Side-chain preferences in an antibody Fv designed against a Nitrincola cytochrome

The target was a putative c' cytochrome from Nitrincola. Its binding site was almost entirely helical and rich in arginine, glutamine and acidic side chains. All structures and binding outcomes described here were computational predictions, and none was measured.

The target sequence was: MKKVALTCLTASLLFGSGMALADAAASVEYRQSVFKVVKWHMDSLGAMARGDVEFNADAAVHHARQVNAMSYMAQEGFGEGTLGGDAKPEIWSNWDQFAGGMERFQEVSGALVVAAEEGSLQALRPAVGQMGQTCRTCHDNFRN

The starting Fv, numbered sequentially along each chain, was: VH: EVQLVESGGGLVQPGGSLRLSCAASGYTFTRYDIHWVRQAPGKGLEWIGGIDTLSGLTIFSPKFKGRFTISADTSKNTAYLQMNSLRAEDTAVYYCARDGDGSAFGYWGQGTLVTVSS VL: DIQMTQSPSSLSASVGDRVTITCRASSSVTNLPVHWYQQKPGKAPKLLIYSTDELQSGVPSRFSGSRSGTDFTLTISSLQPEDFATYYCQQDYNKPTFGQGTKVEIK

Predicted complex (target, then binder):
Amino acid sequence: MKKVALTCLTASLLFGSGMALADAAASVEYRQSVFKVVKWHMDSLGAMARGDVEFNADAAVHHARQVNAMSYMAQEGFGEGTLGGDAKPEIWSNWDQFAGGMERFQEVSGALVVAAEEGSLQALRPAVGQMGQTCRTCHDNFRN
Amino acid sequence: EVQLVESGGGLVQPGGSLRLSCAASGYTFTRYDIHWVRQAPGKGLEWIGGIDTLSGLTIFSPKFKGRFTISADTSKNTAYLQMNSLRAEDTAVYYCARDGDGSAFGYWGQGTLVTVSS
Amino acid sequence: DIQMTQSPSSLSASVGDRVTITCRASSSVTNLPVHWYQQKPGKAPKLLIYSTDELQSGVPSRFSGSRSGTDFTLTISSLQPEDFATYYCQQDYNKPTFGQGTKVEIK
């Protein structure tokens, strides 16, 4: 949302309020979308790990790399003043812990890529488990 | 190699407080979580809580939330269990364990005994 | 919270016997991680099996794990004298919980 696009409107108060609401809603939609992409790829890795689908080494690497890429994008959607959706206010009051949790997400998803690159289900399964635990710990602290 | 060493156990009166330490060595401390597990005499294992050593985020069994807190000092490679308002039923051997070895507790300390008695 | 109900609470068996220990989860979560630990008297627990059926390094192949629905099983295919111990299952979905333990006594 560009400042220039809205400068054709009147009243800075109404403009500011409308822009703040639009920014928060856009940020909520952005981070929800990032986590939906994560869920899509993690569901595929989980299905292989459980034996619900046949293990495919190249597919596992592809999915792990997408999760890792998303892990570097997620924090951007939690800018100040973007409370909404299932997010707890503790994200912003405990920002250093939240950011540390995002760094852990990046580390664990990076290790998931390394495990997938080993090319065996035996290497993949514990890494998928660790990724799941990482997600649930963050959700317990920061999501309703 | 990887070692976890608990310390700080001992005799304490009901209502008292005690802080346990878990000194870690042989690995990069911030890459693995630390959890606390206890075992009352003749009883099974009971999970207390854990800490993400990178973020400082904690999780607790509902039984212990509010009475016990967990912290870590990355400059000392040490996690702590602060126990408050202790009761006789808190008498146990207290273990720390490293989590992050395939989501399992792959390494354990030898434990430290806490006795809560008048 | 997911509870793990472990059975039996104790058993006695002879060297060479096949021993089976079961944990039942209180929830049907489809990707529930379950781990198995061995504990000898006066010692810390030792990881045997992680992620339901993965054998920890250095653990003898007579130990195995499996799952059927909400039932998780530790099997010792041929019991040895050094297998005298208490065994615990542990689920690791969000907040770990342990089964009550199974004491295995060698006759």
């Amino acid at each position: 949302m560009k400042k220039v696009a809205l400068t054709c409107l009147t009243a800075s108060l109404l403009f500011g309020s409308g822009m703040a609401l639009a920014d928060a809603a856009a940020s909520v939609e952005y981070r929800q979308s990032v986590f939906k992409v994560v869920k899509w790829h993690m569901d595929s890795l989980g299905a292989m790990a459980r034996g619900d689908v046949e293990f495919n080494a190249d597919a596992a690497v592809h999915h792990a790399r997408q999760v890792n890429a998303m892990s570097y994008m997620a924090q951007e959607g939690f800018g100040e003043g973007t409370l909404g959706g299932d997010a707890k206010p503790e994200i912003w009051s405990n920002w250093d812990q939240f950011a540390g949790g995002m760094e852990r997400f990046q580390e664990v998803s990076g290790a998931l890529v390394v495990a997938a690159e080993e090319g065996s289900l035996q290497a993949l399964r514990p890494a998928v488990g660790q990724m799941g635990q990482t997600c649930r710990t963050c959700h317990d602290n920061f999501r309703n | 190699e990887v070692q976890l060493v608990e310390s700080g156990g001992g005799l304490v009166q009901p209502g008292g407080s005690l802080r346990l330490s878990c000194a870690a060595s042989g690995y990069t401390f911030t890459r693995y979580d630390i959890h606390w597990v206890r075992q009352a005499p003749g009883k099974g294992l009971e999970w207390i809580g854990g800490i993400d050593t990178l973020s400082g985020l904690t999780i607790f069994s509902p039984k212990f939330k509010g009475r016990f807190t967990i912290s870590a000092d990355t400059s000392k490679n040490t996690a702590y269990l602060q126990m408050n308002s202790l009761r006789a039923e808190d008498t146990a051997v207290y273990y720390c364990a490293r989590d992050g070895d395939g989501s399992a507790f792959g390494y354990w300390g030898q434990g430290t005994l806490v006795t809560v008695s008048s | 919270d997911i509870q793990m109900t472990q059975s039996p609470s104790s058993l006695s068996a002879s060297v060479g016997d096949r021993v089976t220990i079961t944990c039942r989860a209180s929830s049907s979560v489809t990707n529930l991680p379950v781990h198995w630990y061995q504990q000898k008297p006066g010692k810390a627990p030792k990881l045997l099996i992680y992620s339901t059926d993965e054998l920890q390094s250095g653990v003898p192949s007579r130990f195995s794990g499996s799952r059927s629905g909400t039932d998780f099983t530790l099997t010792i295919s041929s019991l040895q004298p050094e297998d005298f111990a208490t065994y615990y299952c542990q689920q690791d979905y969000n907040k770990p919980t342990f089964g009550q333990g199974t004491k295995v006594e060698i006759k």

In the starting model, heavy-chain D33 and D52 formed salt bridges with target R104, while heavy-chain L54 and L57 lay against the neighbouring surface. Light-chain D53 and E54 paired with target R125, and the third light-chain loop met target R136 and D140. Each candidate carried one replacement and was compared with the parent sequence, meaning the best design up to that point.

Heavy-chain L54->R, in CDR-H2, ranked far lower than the parent sequence. The leucine had rested against target E103 and R104, whereas the arginine variant could not be placed on the target with confidence. A long, charged side chain was probably a poor substitute for compact nonpolar packing, although the uncertain structure left the cause open.

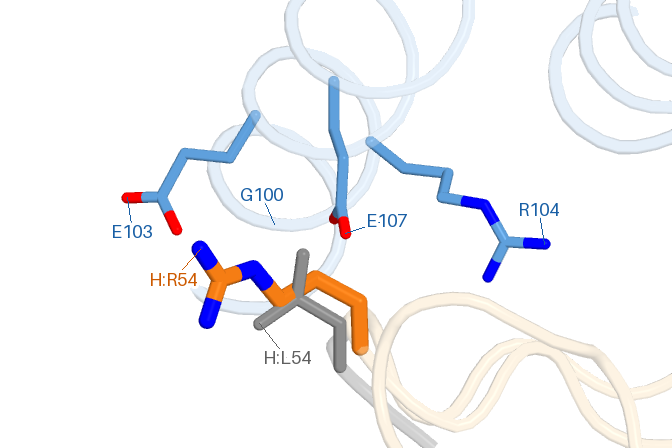
Heavy-chain L54->R near target G100, E103, R104 and E107, with the old side chain gray, the new one orange and target residues blue. Only one of the repeated predictions is pictured each time, with dashes for its possible hydrogen bonds; some don't hold up in repeat predictions, and the text doesn't count them.

Light-chain N94->G, in CDR-L3, scored far above the parent sequence. Asparagine had leaned on target R136; glycine instead hydrogen-bonded to it through the backbone, and light-chain D92 gained a salt bridge to the same arginine. The asparagine side chain may have kept the loop from settling around R136. The replacement was carried forward.

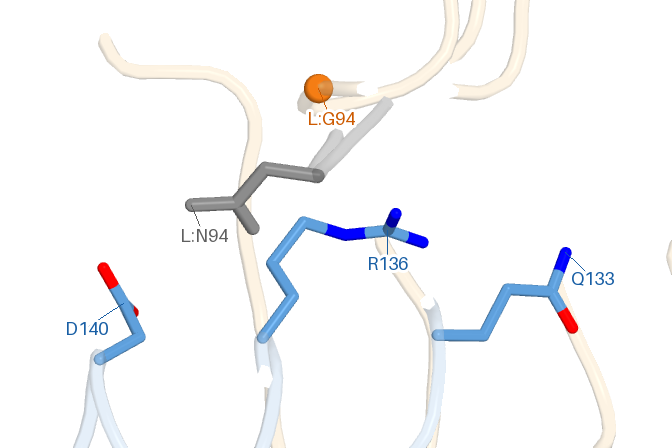
Light-chain N94->G with target Q133, R136 and D140.

The candidate bearing heavy-chain D33->E, in CDR-H1, ranked lower. Aspartate had formed a salt bridge with target R104, but glutamate only grazed target T137. Heavy-chain S103 also lost its backbone hydrogen bond to target Q133, and light-chain D92 lost its packing on Q133 and its salt bridge to target R136. Since the charge was unchanged, the extra methylene presumably put the carboxylate in the wrong place.

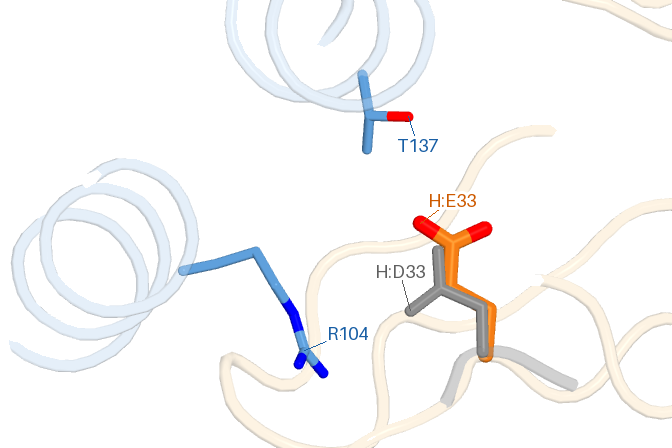
Heavy-chain D33->E with target R104 and T137.

With light-chain Y93->L, in CDR-L3, the design scored far below the parent sequence. The backbone of the tyrosine had hydrogen-bonded to target R136, a residue the leucine hardly reached. Leucine has the same backbone groups, so the aromatic ring may have served to hold the loop where that bond could form.

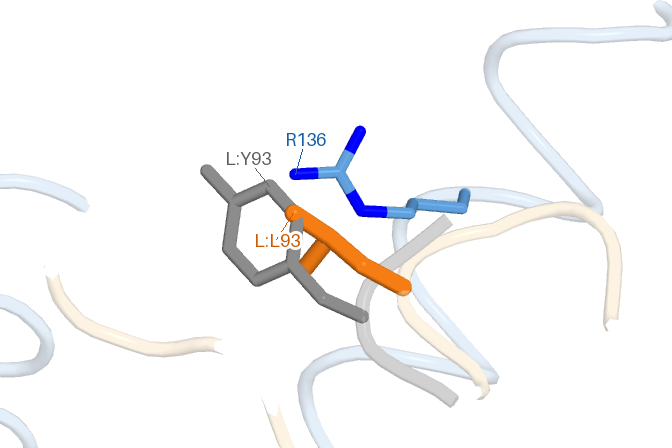
Light-chain Y93->L beside target R136.

Heavy-chain L54->R was tried again, now alongside light-chain G94, and ranked far lower. The leucine's packing on target E103 and R104 again gave way to a complex with no reliable arrangement. The altered light-chain loop evidently did not make arginine acceptable in CDR-H2.

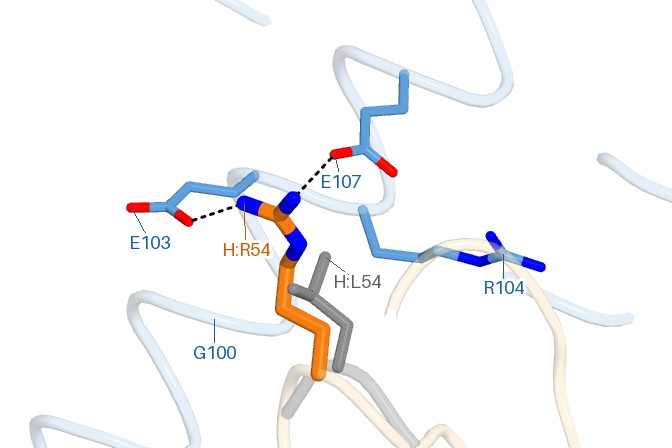
Heavy-chain L54->R among target G100, E103, R104 and E107.

Light-chain Y50->R, a framework replacement next to CDR-L2, scored below the parent sequence. Tyrosine had packed against target P126, which arginine merely brushed. Heavy-chain S103 lost its packing on target G129 and its backbone bond to Q133, and the salt bridge from light-chain E54 to target R125 disappeared. Aromatic faces sit well on proline rings, and this pairing probably steadied the surrounding contacts.

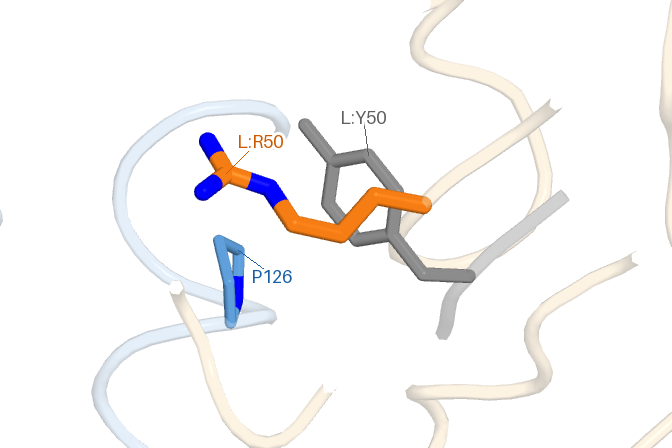
Light-chain Y50->R beside target P126.

The CDR-H2 replacement heavy-chain L57->D ranked far lower. Leucine had nestled against target Q97, N141 and F142, and no dependable binding geometry emerged for the aspartate variant. A likely explanation was that a short carboxylate, costly to strip of water, could not stand in for a hydrocarbon side chain next to a phenylalanine.

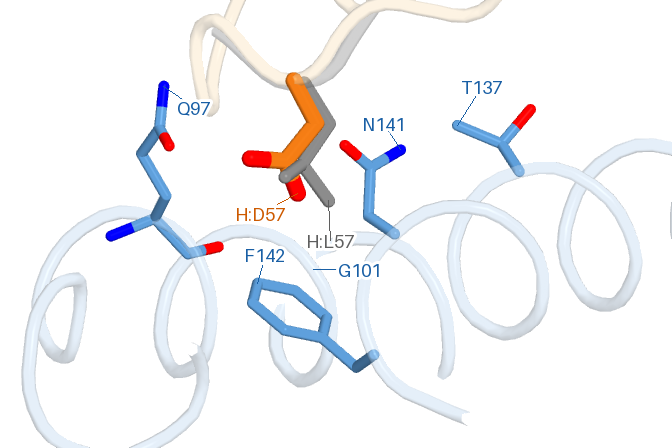
Heavy-chain L57->D, with the variant laid onto the earlier design's pose, near target Q97, G101, T137, N141 and F142.

Light-chain E54->F, in CDR-L2, ranked higher than the parent sequence. Glutamate had touched target Q122 and formed a salt bridge with R125, whereas phenylalanine spread across target L121, Q122 and R125. Light-chain Y50 gained a hydrogen bond to Q122, while heavy-chain D99 lost one to target Q133. Broader nonpolar packing apparently outweighed the ion pair, perhaps because light-chain D53 still balanced the charge of R125. This candidate became the parent sequence.

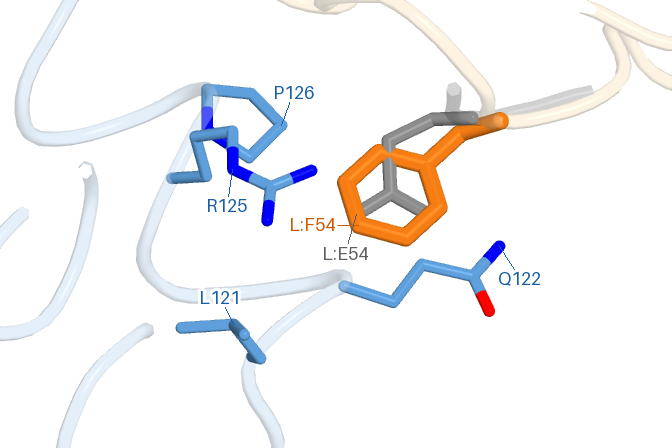
Light-chain E54->F with target L121, Q122, R125 and P126.

Heavy-chain G56->N, in CDR-H2, left the ranking essentially unchanged and was not kept. Either residue hydrogen-bonded to target Q97 through its backbone, which suggested that the added side chain mattered little. Elsewhere, light-chain L32 came to rest on target A49, while light-chain N31 lost a hydrogen bond to the backbone of target R50.

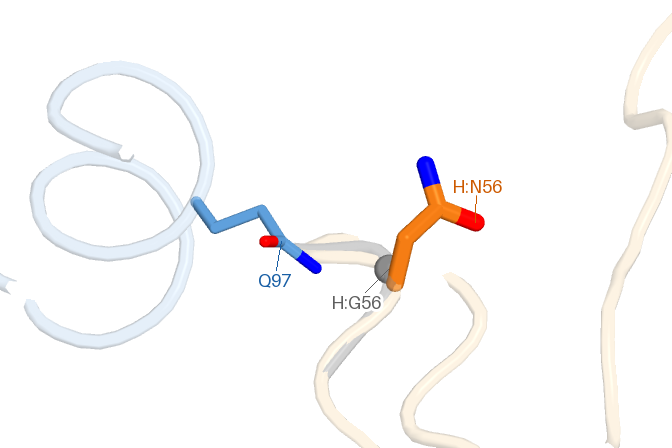
Heavy-chain G56->N beside target Q97.

The candidate with heavy-chain L54->D scored far below the parent sequence. Where leucine had covered target E103 and R104, aspartate made no lasting contact. Hydrogen bonds from the heavy-chain T30 backbone to R104 and from light-chain Y50 to target Q122 were lost, although heavy-chain D99 regained its bond to target Q133. Aspartate probably offered too little nonpolar surface, and may also have been repelled by E103.

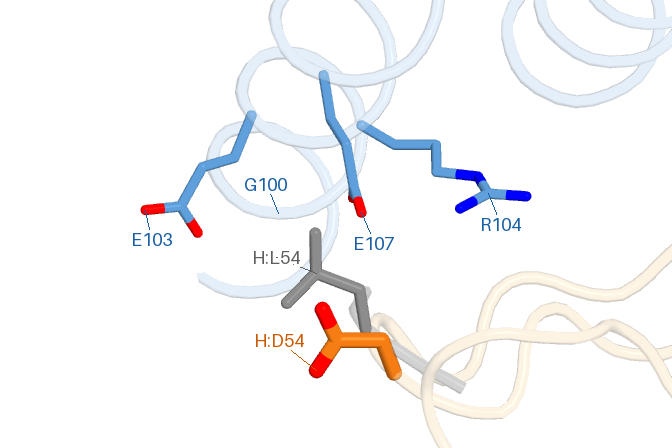
Heavy-chain L54->D among target G100, E103, R104 and E107.

Heavy-chain L54->F ranked lower than the parent sequence. The ring kept contact with target E103 but lay toward G100 in place of R104. Heavy-chain T30 lost its backbone bond to R104, and light-chain Y50 its bond to target Q122. Hydrophobic character alone therefore seemed insufficient, with the branched shape of leucine fitting this surface better than a flat ring.

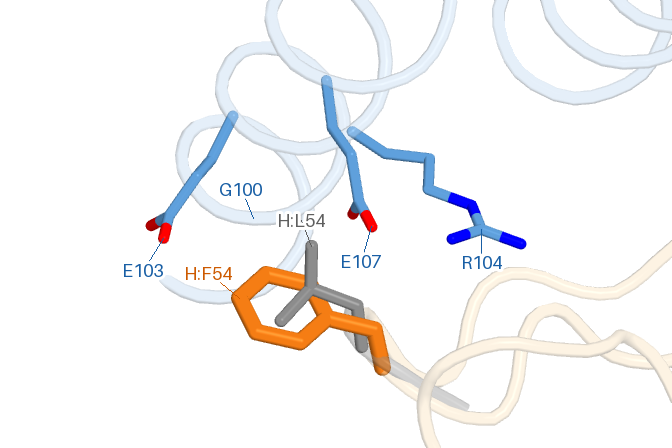
Heavy-chain L54->F with target G100, E103, R104 and E107.

At the same position, heavy-chain L54->K scored below the parent sequence. Lysine preserved the packing on target E103 and R104 and also reached target E107, forming a salt bridge. These contacts did not explain the decline, though the cost of partly burying a charge may have exceeded the return from the new ion pair.

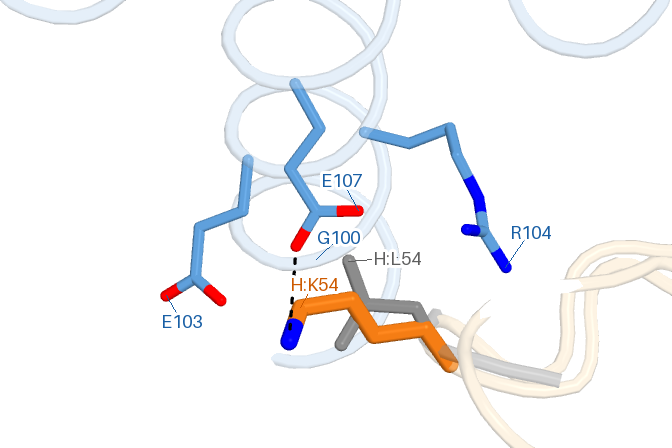
Heavy-chain L54->K near target G100, E103, R104 and E107.

In CDR-H3, heavy-chain G102->Y ranked about level with the parent sequence. Glycine had only skimmed target P126, and tyrosine packed against it. The added contact brought no evident benefit, possibly because light-chain Y50 already covered part of that proline, and the glycine was retained.

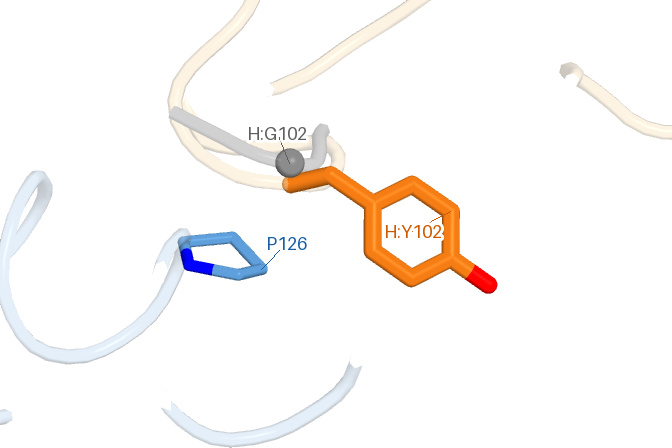
Heavy-chain G102->Y beside target P126.

Light-chain G94->T, in CDR-L3, scored on a par with the parent sequence and was not adopted. Threonine maintained the backbone hydrogen bond to target R136. The earlier gain at this position thus seemed to reflect the removal of asparagine and the formation of that bond more than any flexibility peculiar to glycine.

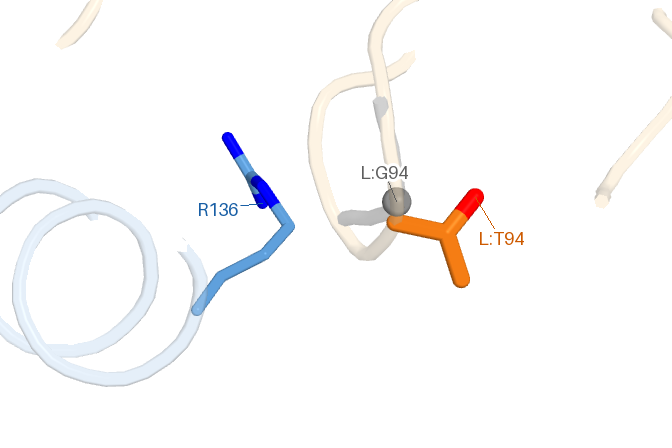
Light-chain G94->T beside target R136.

With heavy-chain G56->K, in CDR-H2, the ranking stayed about the same, and the parent sequence stood. The backbone hydrogen bond to target Q97 persisted, and the lysine side chain found no partner on the target. Together with the asparagine result, this pointed to a position that contributed through its main chain.

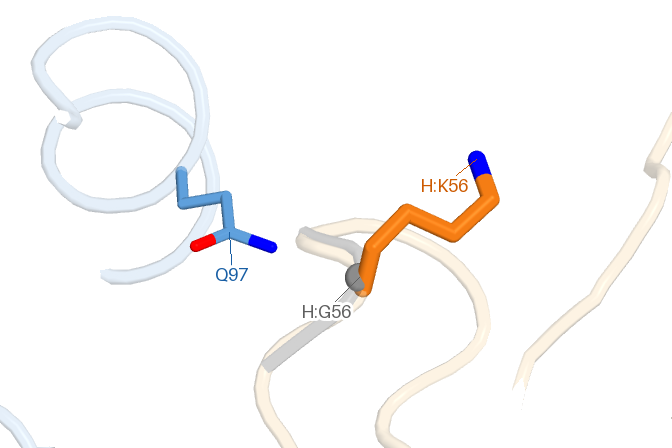
Heavy-chain G56->K beside target Q97.

Heavy-chain S103->W, in CDR-H3, ranked lower. Serine had sat against target G129 and made a backbone hydrogen bond to target Q133, whereas tryptophan simply lay on Q133. The bonds from light-chain Y50 to target Q122 and from the light-chain G94 backbone to target R136 were also lost. A glycine on a helix face allows a close approach, which the bulky indole probably obstructed.

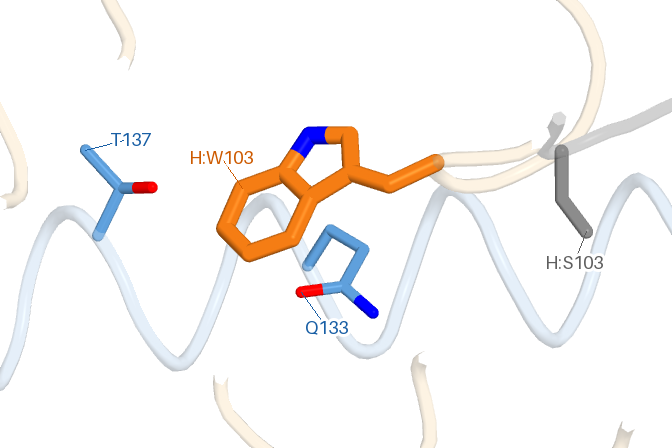
Heavy-chain S103->W, with the old binder laid onto the new pose, near target Q133 and T137.

The best design overall carried light-chain E54->F/N94->G with an unaltered heavy chain. It ranked far higher than the starting Fv, and its interface was predicted with confidence.

Its sequence was: VH: EVQLVESGGGLVQPGGSLRLSCAASGYTFTRYDIHWVRQAPGKGLEWIGGIDTLSGLTIFSPKFKGRFTISADTSKNTAYLQMNSLRAEDTAVYYCARDGDGSAFGYWGQGTLVTVSS VL: DIQMTQSPSSLSASVGDRVTITCRASSSVTNLPVHWYQQKPGKAPKLLIYSTDFLQSGVPSRFSGSRSGTDFTLTISSLQPEDFATYYCQQDYGKPTFGQGTKVEIK

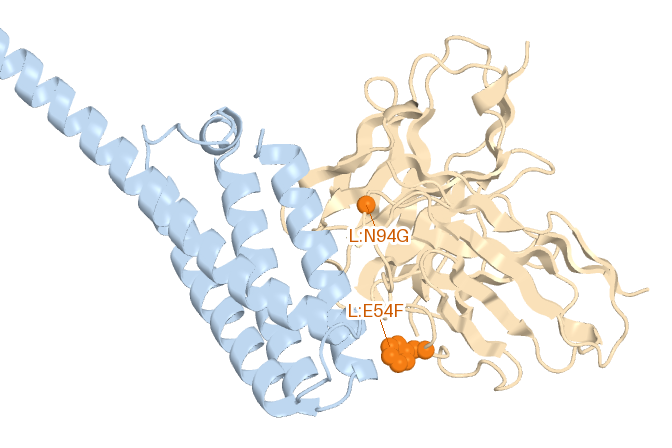
The whole final complex, with the target pale blue, the binder pale orange and side chains that differ from the start as orange spheres.

Around target R104, the predictions favored short acids and compact aliphatic side chains. Heavy-chain D33 and D52 supplied the salt bridges, and even glutamate was a poorer choice at position 33. Leucine at heavy-chain 54 outranked acidic, basic and aromatic alternatives, and leucine at heavy-chain 57, facing target Q97, N141 and F142, was much preferred to aspartate. Heavy-chain 56 and 102 tolerated the larger residues tried, without benefit.

Along the stretch from target L121 to D140, the predictions favored aromatic packing at one end and close backbone contact further on. Light-chain F54 and Y50 covered the region from L121 to P126, with light-chain D53 pairing with R125. A small residue at heavy-chain 103 suited target G129 and Q133. Target R136 was best met by the CDR-L3 backbone, with tyrosine at light-chain 93 and glycine or threonine at 94, while light-chain K95 paired with target D140. The choices to avoid, for predicted binding, were charge in place of either heavy-chain leucine, bulk at heavy-chain 103, asparagine at light-chain 94, and loss of the aromatic rings at light-chain 50 and 93.